# Substitutions in a helical minibinder against Avd

A tryptophan on a helical face of Avd, a bacterial diversity-generating retroelement protein, was the most distinctive residue of the site examined here. The structures and binding outcomes described below all came from computation, and none was measured.

Target sequence: MVELSRMEVRADDVIQYGYIAVKQFPKSEKFVLATRITDTMWELAALISSAIDAQYNSDKIKLMKEADRELRKLRIMVRNSMKLGFLPFKKYEHWSKLNDELGRMIGAWMRQISNRKG

Starting binder, 72 residues: MRERLLDLIYLLMDFFFEMGAPESFFAEARELIREVRSGDLSSSEYLRIFRKLAEVHRRARRSFEARRRAEA

Co-folded model of the target and the binder:
């Protein structure tokens, strides 16, 4: 009920805002970036869901480390979207805030699983 | 949760429309909308539908890449 469903909700928030953000990108040659961003966001969410569903803590931690790596890729692409002029600063700032919140949740969850004696 | 899945599917369909996706992807999306609307949305049903959406997106991405290469 609980913190796991909150993490999935946060990942969904990242995806929903991401679709809104990339919609305003130029459609032509720049769609390579938009499709890579959307692919990265869905992979991030899929890794989170798989980690929640995994039986063993070692698998959960492994999948969450992969999710963290996908999130780093997403941060780079979001920043480049702003630098290329496709994404206004206010939207970059909001999207970055959502990504940062998700990153903090991933880190906290990995720490909790590692510290099961709590 | 039902509303979140529906919103996500609609956003995905809007993206497919902008990219000129084949009609088969829209048919898959409409079928998933029916599933979301018609049943109880247990945790396992939510995850199953979410996984199907991720797979539909992955296949659509491959379709866009293949078209781009053929036109280059």
């Amino acid at each position: 009920m609980v913190e796991l469903s909150r993490m999935e909700v946060r990942a969904d928030d990242v995806i929903q805002y991401g679709y809104i953000a990339v919609k305003q990108f130029p459609k032509s040659e720049k769609f390579v970036l938009a499709t890579r961003i959307t692919d990265t966001m869905w992979e991030l969410a899929a890794l989170i869901s798989s980690a929640i569903d995994a039986q063993y803590n070692s698998d959960k931690i492994k999948l969450m480390k992969e999710a963290d790596r996908e999130l780093r890729k997403l941060r780079i692409m979001v920043r480049n979207s702003m630098k290329l002029g496709f994404l206004p600063f206010k939207k970059y700032e909001h999207w970055s805030k959502l990504n940062d919140e998700l990153g903090r949740m991933i880190g906290a969850w990995m720490r909790q699983i590692s510290n099961r004696k709590g | 949760m039902r509303e979140r899945l529906l919103d996500l599917i609609y956003l995905l369909m809007d993206f497919f429309f902008e990219m000129g996706a084949p009609e088969s992807f829209f048919a898959e999306a409409r079928e998933l909308i029916r599933e979301v609307r018609s049943g109880d949305l247990s945790s396992s049903e939510y995850l199953r539908i979410f996984r199907k959406l991720a797979e539909v997106h992955r296949r659509a991405r491959r379709s866009f890449e293949a078209r781009r290469r053929a036109e280059a």

In the starting model, binder residues L8 on helix 1 and F50, L53, A54 and H57 on helix 3 surrounded that tryptophan, target W42. Binder L11 and F15 lay against target Y19, while binder R4, D14 and R61 formed salt bridges with target D13, K23 and D39, respectively. Each round compared a substitution with the parent sequence, the best design up to that point.

## Round 1: F50L

The predicted outcome of F50L was a large gain of affinity. On helix 3, leucine rested against target W42 and A45, as phenylalanine had. Nearby, binder Y46 gained a hydrogen bond to target D12, and binder L47 settled against target S49 with a backbone hydrogen bond. The smaller side chain may have let the helix seat more closely while still covering the tryptophan. F50L entered the parent sequence.

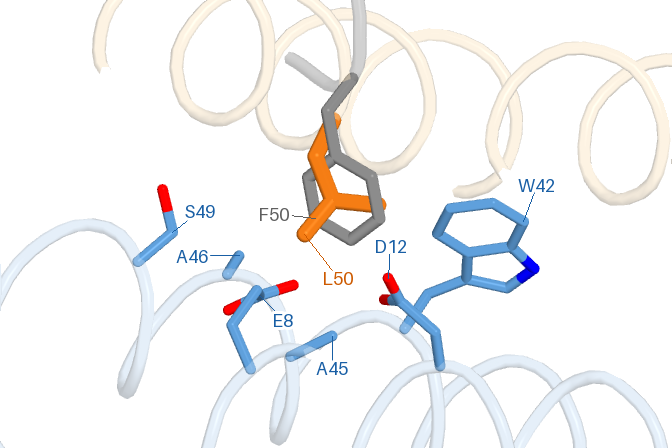
F50L with target E8, D12, W42, A45, A46 and S49, showing the old side chain in gray, the new one in orange and target residues in blue. Dashes in these pictures mark polar contacts in a single prediction; the text goes by what most predictions agree on, which may be fewer bonds.

## Round 2: L53Y

L53Y was predicted to reduce binding sharply. The helix 3 leucine had lain against target W42, but the tyrosine variant could not be placed reliably on the target, so its contacts could not be interpreted. A bulky ring with a polar hydroxyl may have been hard to accommodate beside the tryptophan. L53 was retained.

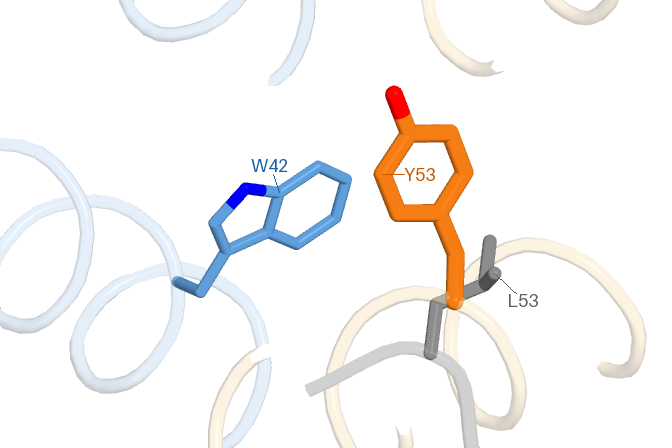
L53Y with target W42.

## Round 3: M1Q

The M1Q form of the binder was modelled as gripping the target less tightly. The methionine, in the N-terminal loop, had touched target L4, whereas glutamine found no lasting partner. Binder M19 also lost contact with target K30. A polar amide was probably a poor replacement for a nonpolar side chain next to leucine, and M1 was kept.

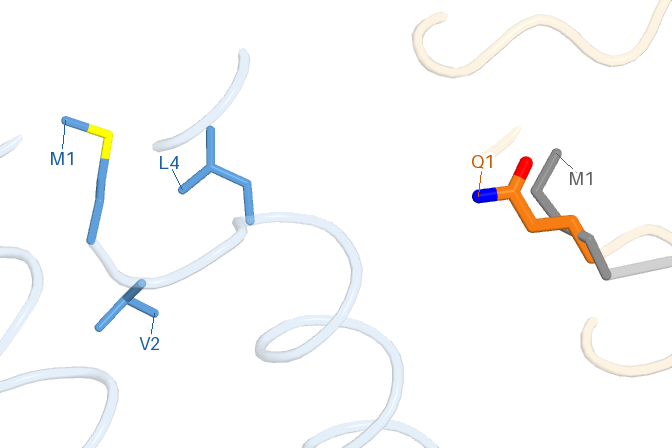
M1Q with target M1, V2 and L4.

## Round 4: A54L

For A54L, the prediction was a large loss of affinity. Alanine on helix 3 had sat against target W42, and leucine reached both W42 and E43. Binder L8 gained contact with W42, and binder L47 and R51 engaged target S50, but L47 lost its contacts with target E8 and I52 and its backbone hydrogen bond to S49. This rearrangement suggested that the extra bulk had shifted helix 3 out of position. The substitution was discarded.

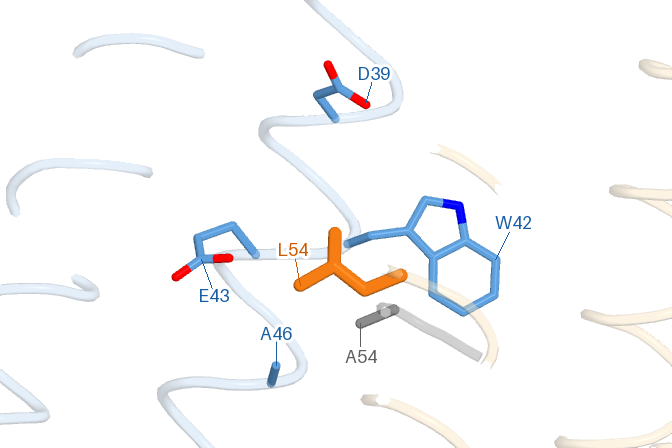
A54L with target D39, W42, E43 and A46.

## Round 5: E18D

E18D had essentially no effect on predicted binding. Glutamate on helix 1 had formed a salt bridge with target K30, and aspartate paired with both K23 and K30. Binder L47 also gained contact with target D53. The flexible lysines could presumably accommodate an acid of either length, and the added pairing brought no clear benefit. E18 stayed.

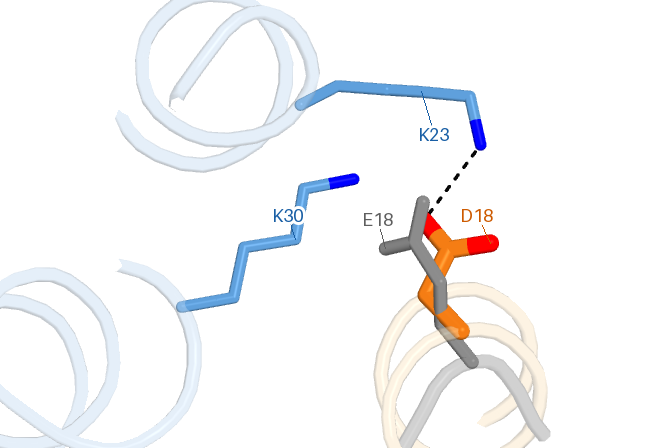
E18D with target K23 and K30.

## Round 6: Y46H

The Y46H binder was expected to hold the target less tightly. Tyrosine on helix 3 had leaned on target L4 and D12 and donated a hydrogen bond to D12. Histidine only grazed target E8 and D12, probably because its shorter ring could not span the gap. Y46 was retained.

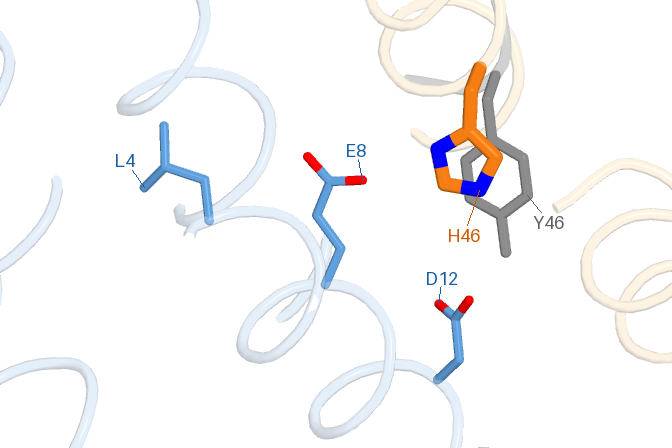
Y46H with target L4, E8 and D12.

## Round 7: L47R

A gain of affinity was predicted for L47R. Leucine on helix 3 had contacted target E8, S49 and I52. Arginine preserved the S49 and I52 contacts, including the backbone hydrogen bond to S49, and formed salt bridges with target E8 and D53. Binder L8 gained contact with target W42, although binder Y46 lost its hydrogen bond to target D12 and binder R51 no longer leaned on S49.

Arginine appeared to suit this mixed surface, with an aliphatic stem for the isoleucine and a positive tip for the acids. L47R was carried forward.

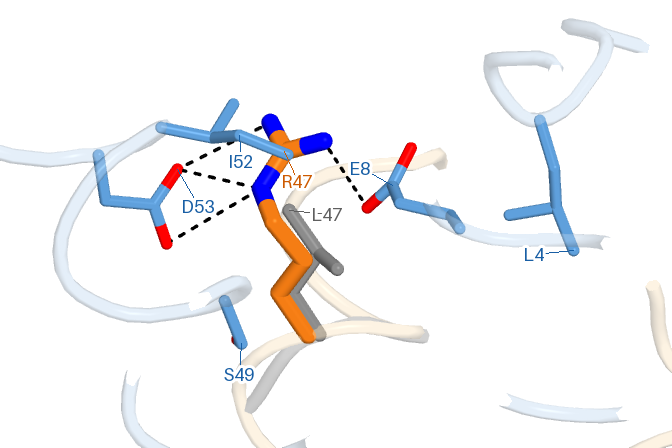
L47R with target L4, E8, S49, I52 and D53.

## Round 8: L12Q

L12Q was computed to enhance binding. Both leucine and glutamine at this helix 1 position lay against target W42, and no other contact changed, so the contacts did not explain the improvement. L12Q joined the parent sequence.

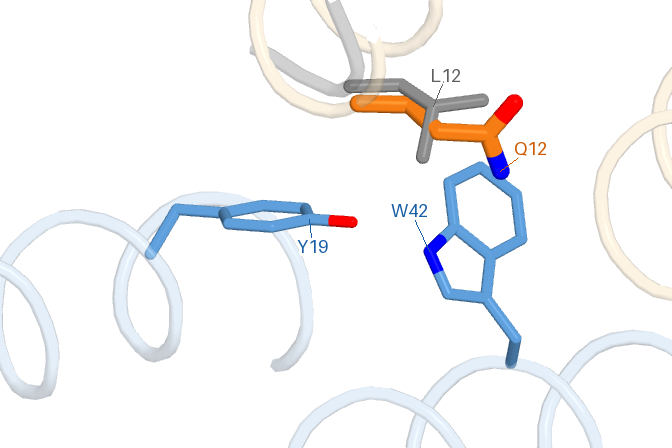
L12Q with target Y19 and W42.

## Round 9: L11M

The L11M form was predicted to grip the target about as tightly as the parent sequence. Methionine on helix 1 covered target Q16 and Y19, just as leucine had, suggesting that either medium-sized nonpolar side chain could serve. L11 was kept.

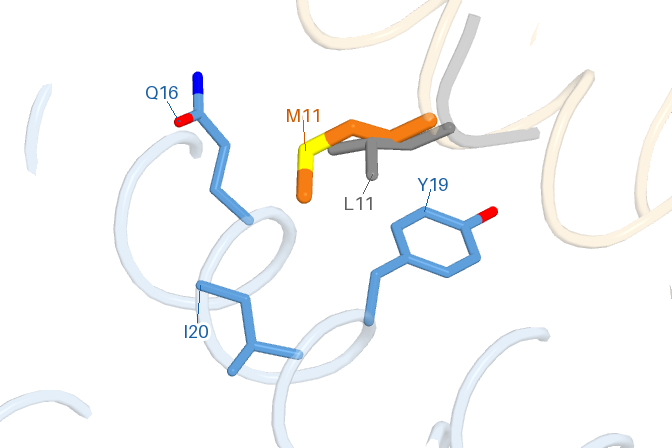
L11M with target Q16, Y19 and I20.

## Round 10: L41V

No appreciable change in affinity was predicted for L41V. This loop leucine had only brushed target V2, and valine made no persistent contact. Binder R47 gained some packing against target E8. Position 41 seemed too peripheral for the shortening to matter, and the substitution was not adopted.

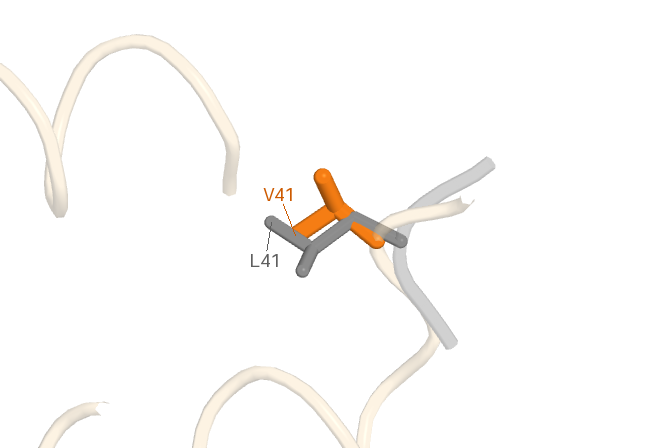
L41V, with no target residue near enough to be drawn.

## Round 11: R61N

R61N enhanced predicted binding. Arginine on helix 3 had rested against target T35 and D39 and formed a salt bridge with D39. Asparagine stayed against both and made hydrogen bonds to target T38, D39 and the backbone of T35. Binder R62 took over the salt bridge, and binder H57 gained a hydrogen bond and packing with target Y19. Meanwhile, H57 lost contact with D39, and binder Q12 with target W42.

The compact amide, which can both donate and accept hydrogen bonds, probably fitted this polar patch better, while its neighbor maintained the charge pairing. R61N was carried forward.

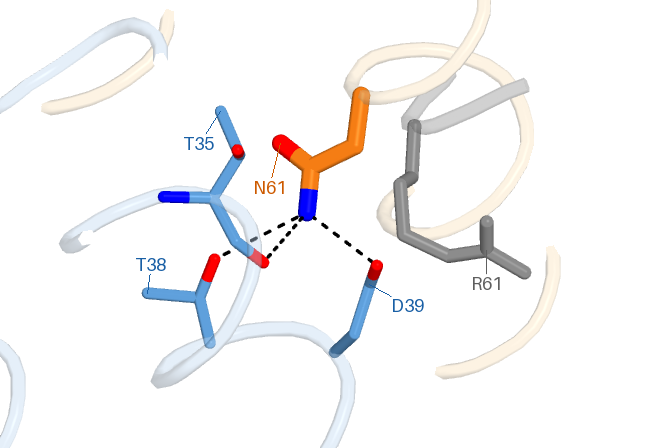
R61N with target T35, T38 and D39.

## Round 12: R2Q

The R2Q binder was modelled as holding the target about equally well. Neither side chain, at the start of helix 1, engaged the target consistently. A hydrogen bond appeared between binder H57 and target W42 without evident benefit. R2 remained.

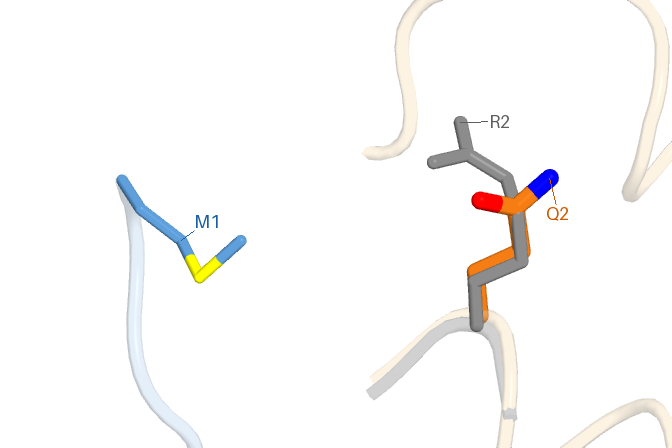
R2Q with target M1.

## Round 13: S44R

The predicted affinity of S44R was about unchanged. Serine on helix 3 had no stable target contact, and arginine merely skimmed target D53. A positive charge near an acid was apparently of little use without a settled pairing. S44 was retained.

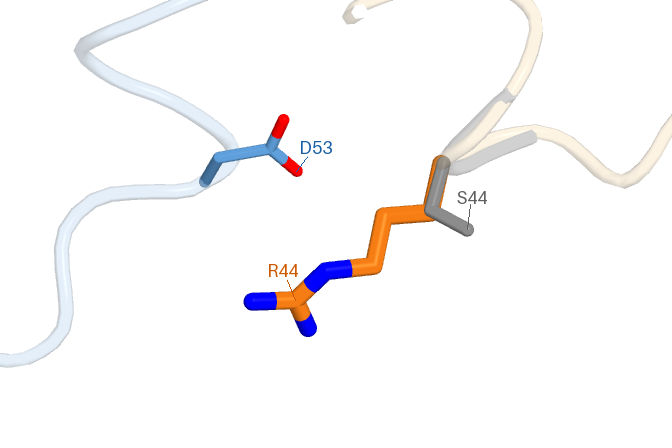
S44R with target D53.

## Round 14: L53I

L53I did little to computed binding. Isoleucine preserved the leucine's contact with target W42. Binder F64 and R68 gained contacts with target T35 and V32, respectively, while binder L8 and L50 lost theirs with target D12 and A45. Together with L53Y, this suggested that the position accepted a different branching pattern far more readily than a large aromatic ring. L53 was kept.

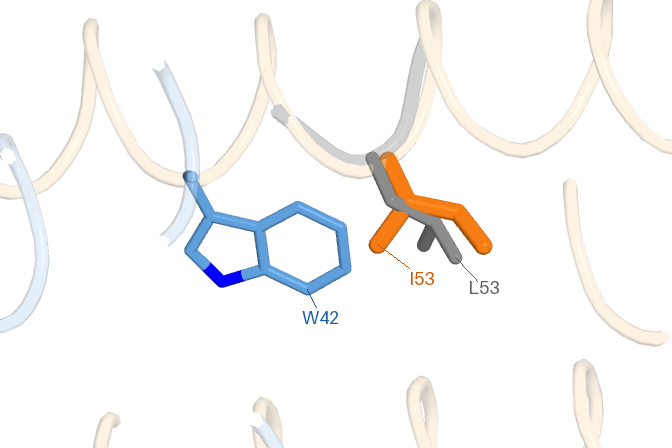
L53I with target W42.

## Round 15: H57N

The H57N form was expected to grip about as tightly as the parent sequence. Histidine on helix 3 had contacted target Y19, T38 and W42, with hydrogen bonds to Y19 and T38. Asparagine lost Y19 but remained against T38 and W42 and bonded to the T38 backbone. Binder F15 gained contact with target T35, while binder R47 and R51 lost hydrogen bonds to target S49. The neutral result suggested that the histidine's bond to Y19 was dispensable. H57 stayed.

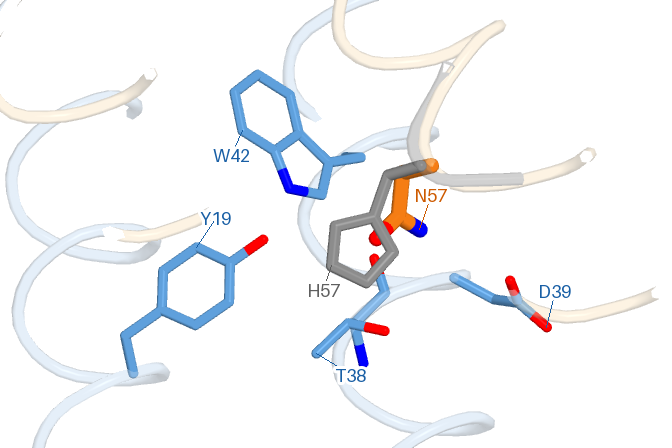
H57N with target Y19, T38, D39 and W42.

## Round 16: N61D

A loss of affinity was predicted for N61D. Aspartate gave up the asparagine's hydrogen bonds to target T35, T38 and D39 and placed a negative charge close to D39. Binder R62 lost its salt bridge with D39, and binder H57 lost its interactions with target Y19. New contacts from binder F15 and M19 to target T35, and from binder R47 to target E8, did not compensate. Because the two side chains are similar in size, charge repulsion and the missing hydrogen-bond donor were the likely causes. N61 was retained.

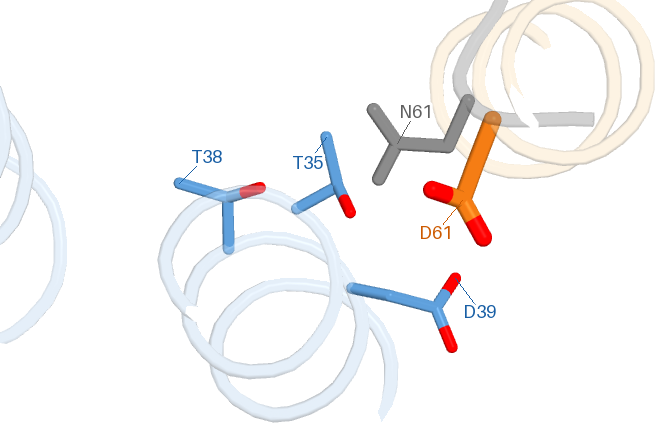
N61D with target T35, T38 and D39.

## The resulting design

The best design overall was L12Q/L47R/F50L/R61N. Its predicted binding was far better than that of the starting binder, and its interface was modelled with confidence.

Final sequence: MRERLLDLIYLQMDFFFEMGAPESFFAEARELIREVRSGDLSSSEYRRILRKLAEVHRRANRSFEARRRAEA

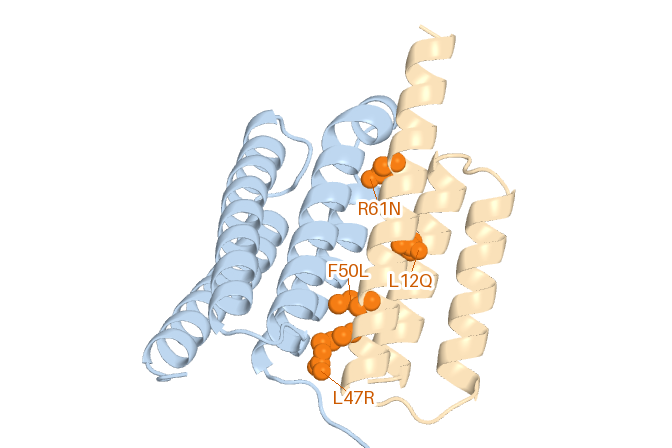
The final complex, with the target in pale blue, the binder in pale orange and side chains that differ from the start as orange spheres.

## What the predictions favored against Avd

Around target W42, the predictions favored compact nonpolar side chains on the binder: leucine at 50, leucine or isoleucine at 53 and alanine at 54. Histidine or asparagine served at 57. Glutamine was preferred to leucine at 12, although it ended without a steady target contact. Beside target Y19, binder position 11 accepted leucine or methionine, and F15 supplied untested aromatic packing. Near target L4, binder M1 and Y46 fared better than their more polar replacements.

At the polar patches, the predictions favored arginine at binder position 47 to reach target E8 and D53, and asparagine at 61 to bond with target T35, T38 and D39, supported by binder R62. Either acid at 18 suited the target lysines. Peripheral substitutions at binder positions 2, 41 and 44 offered little. The features to avoid, according to the models, were added bulk at binder positions 50, 53 and 54 against the tryptophan and a negative charge at 61 facing target D39.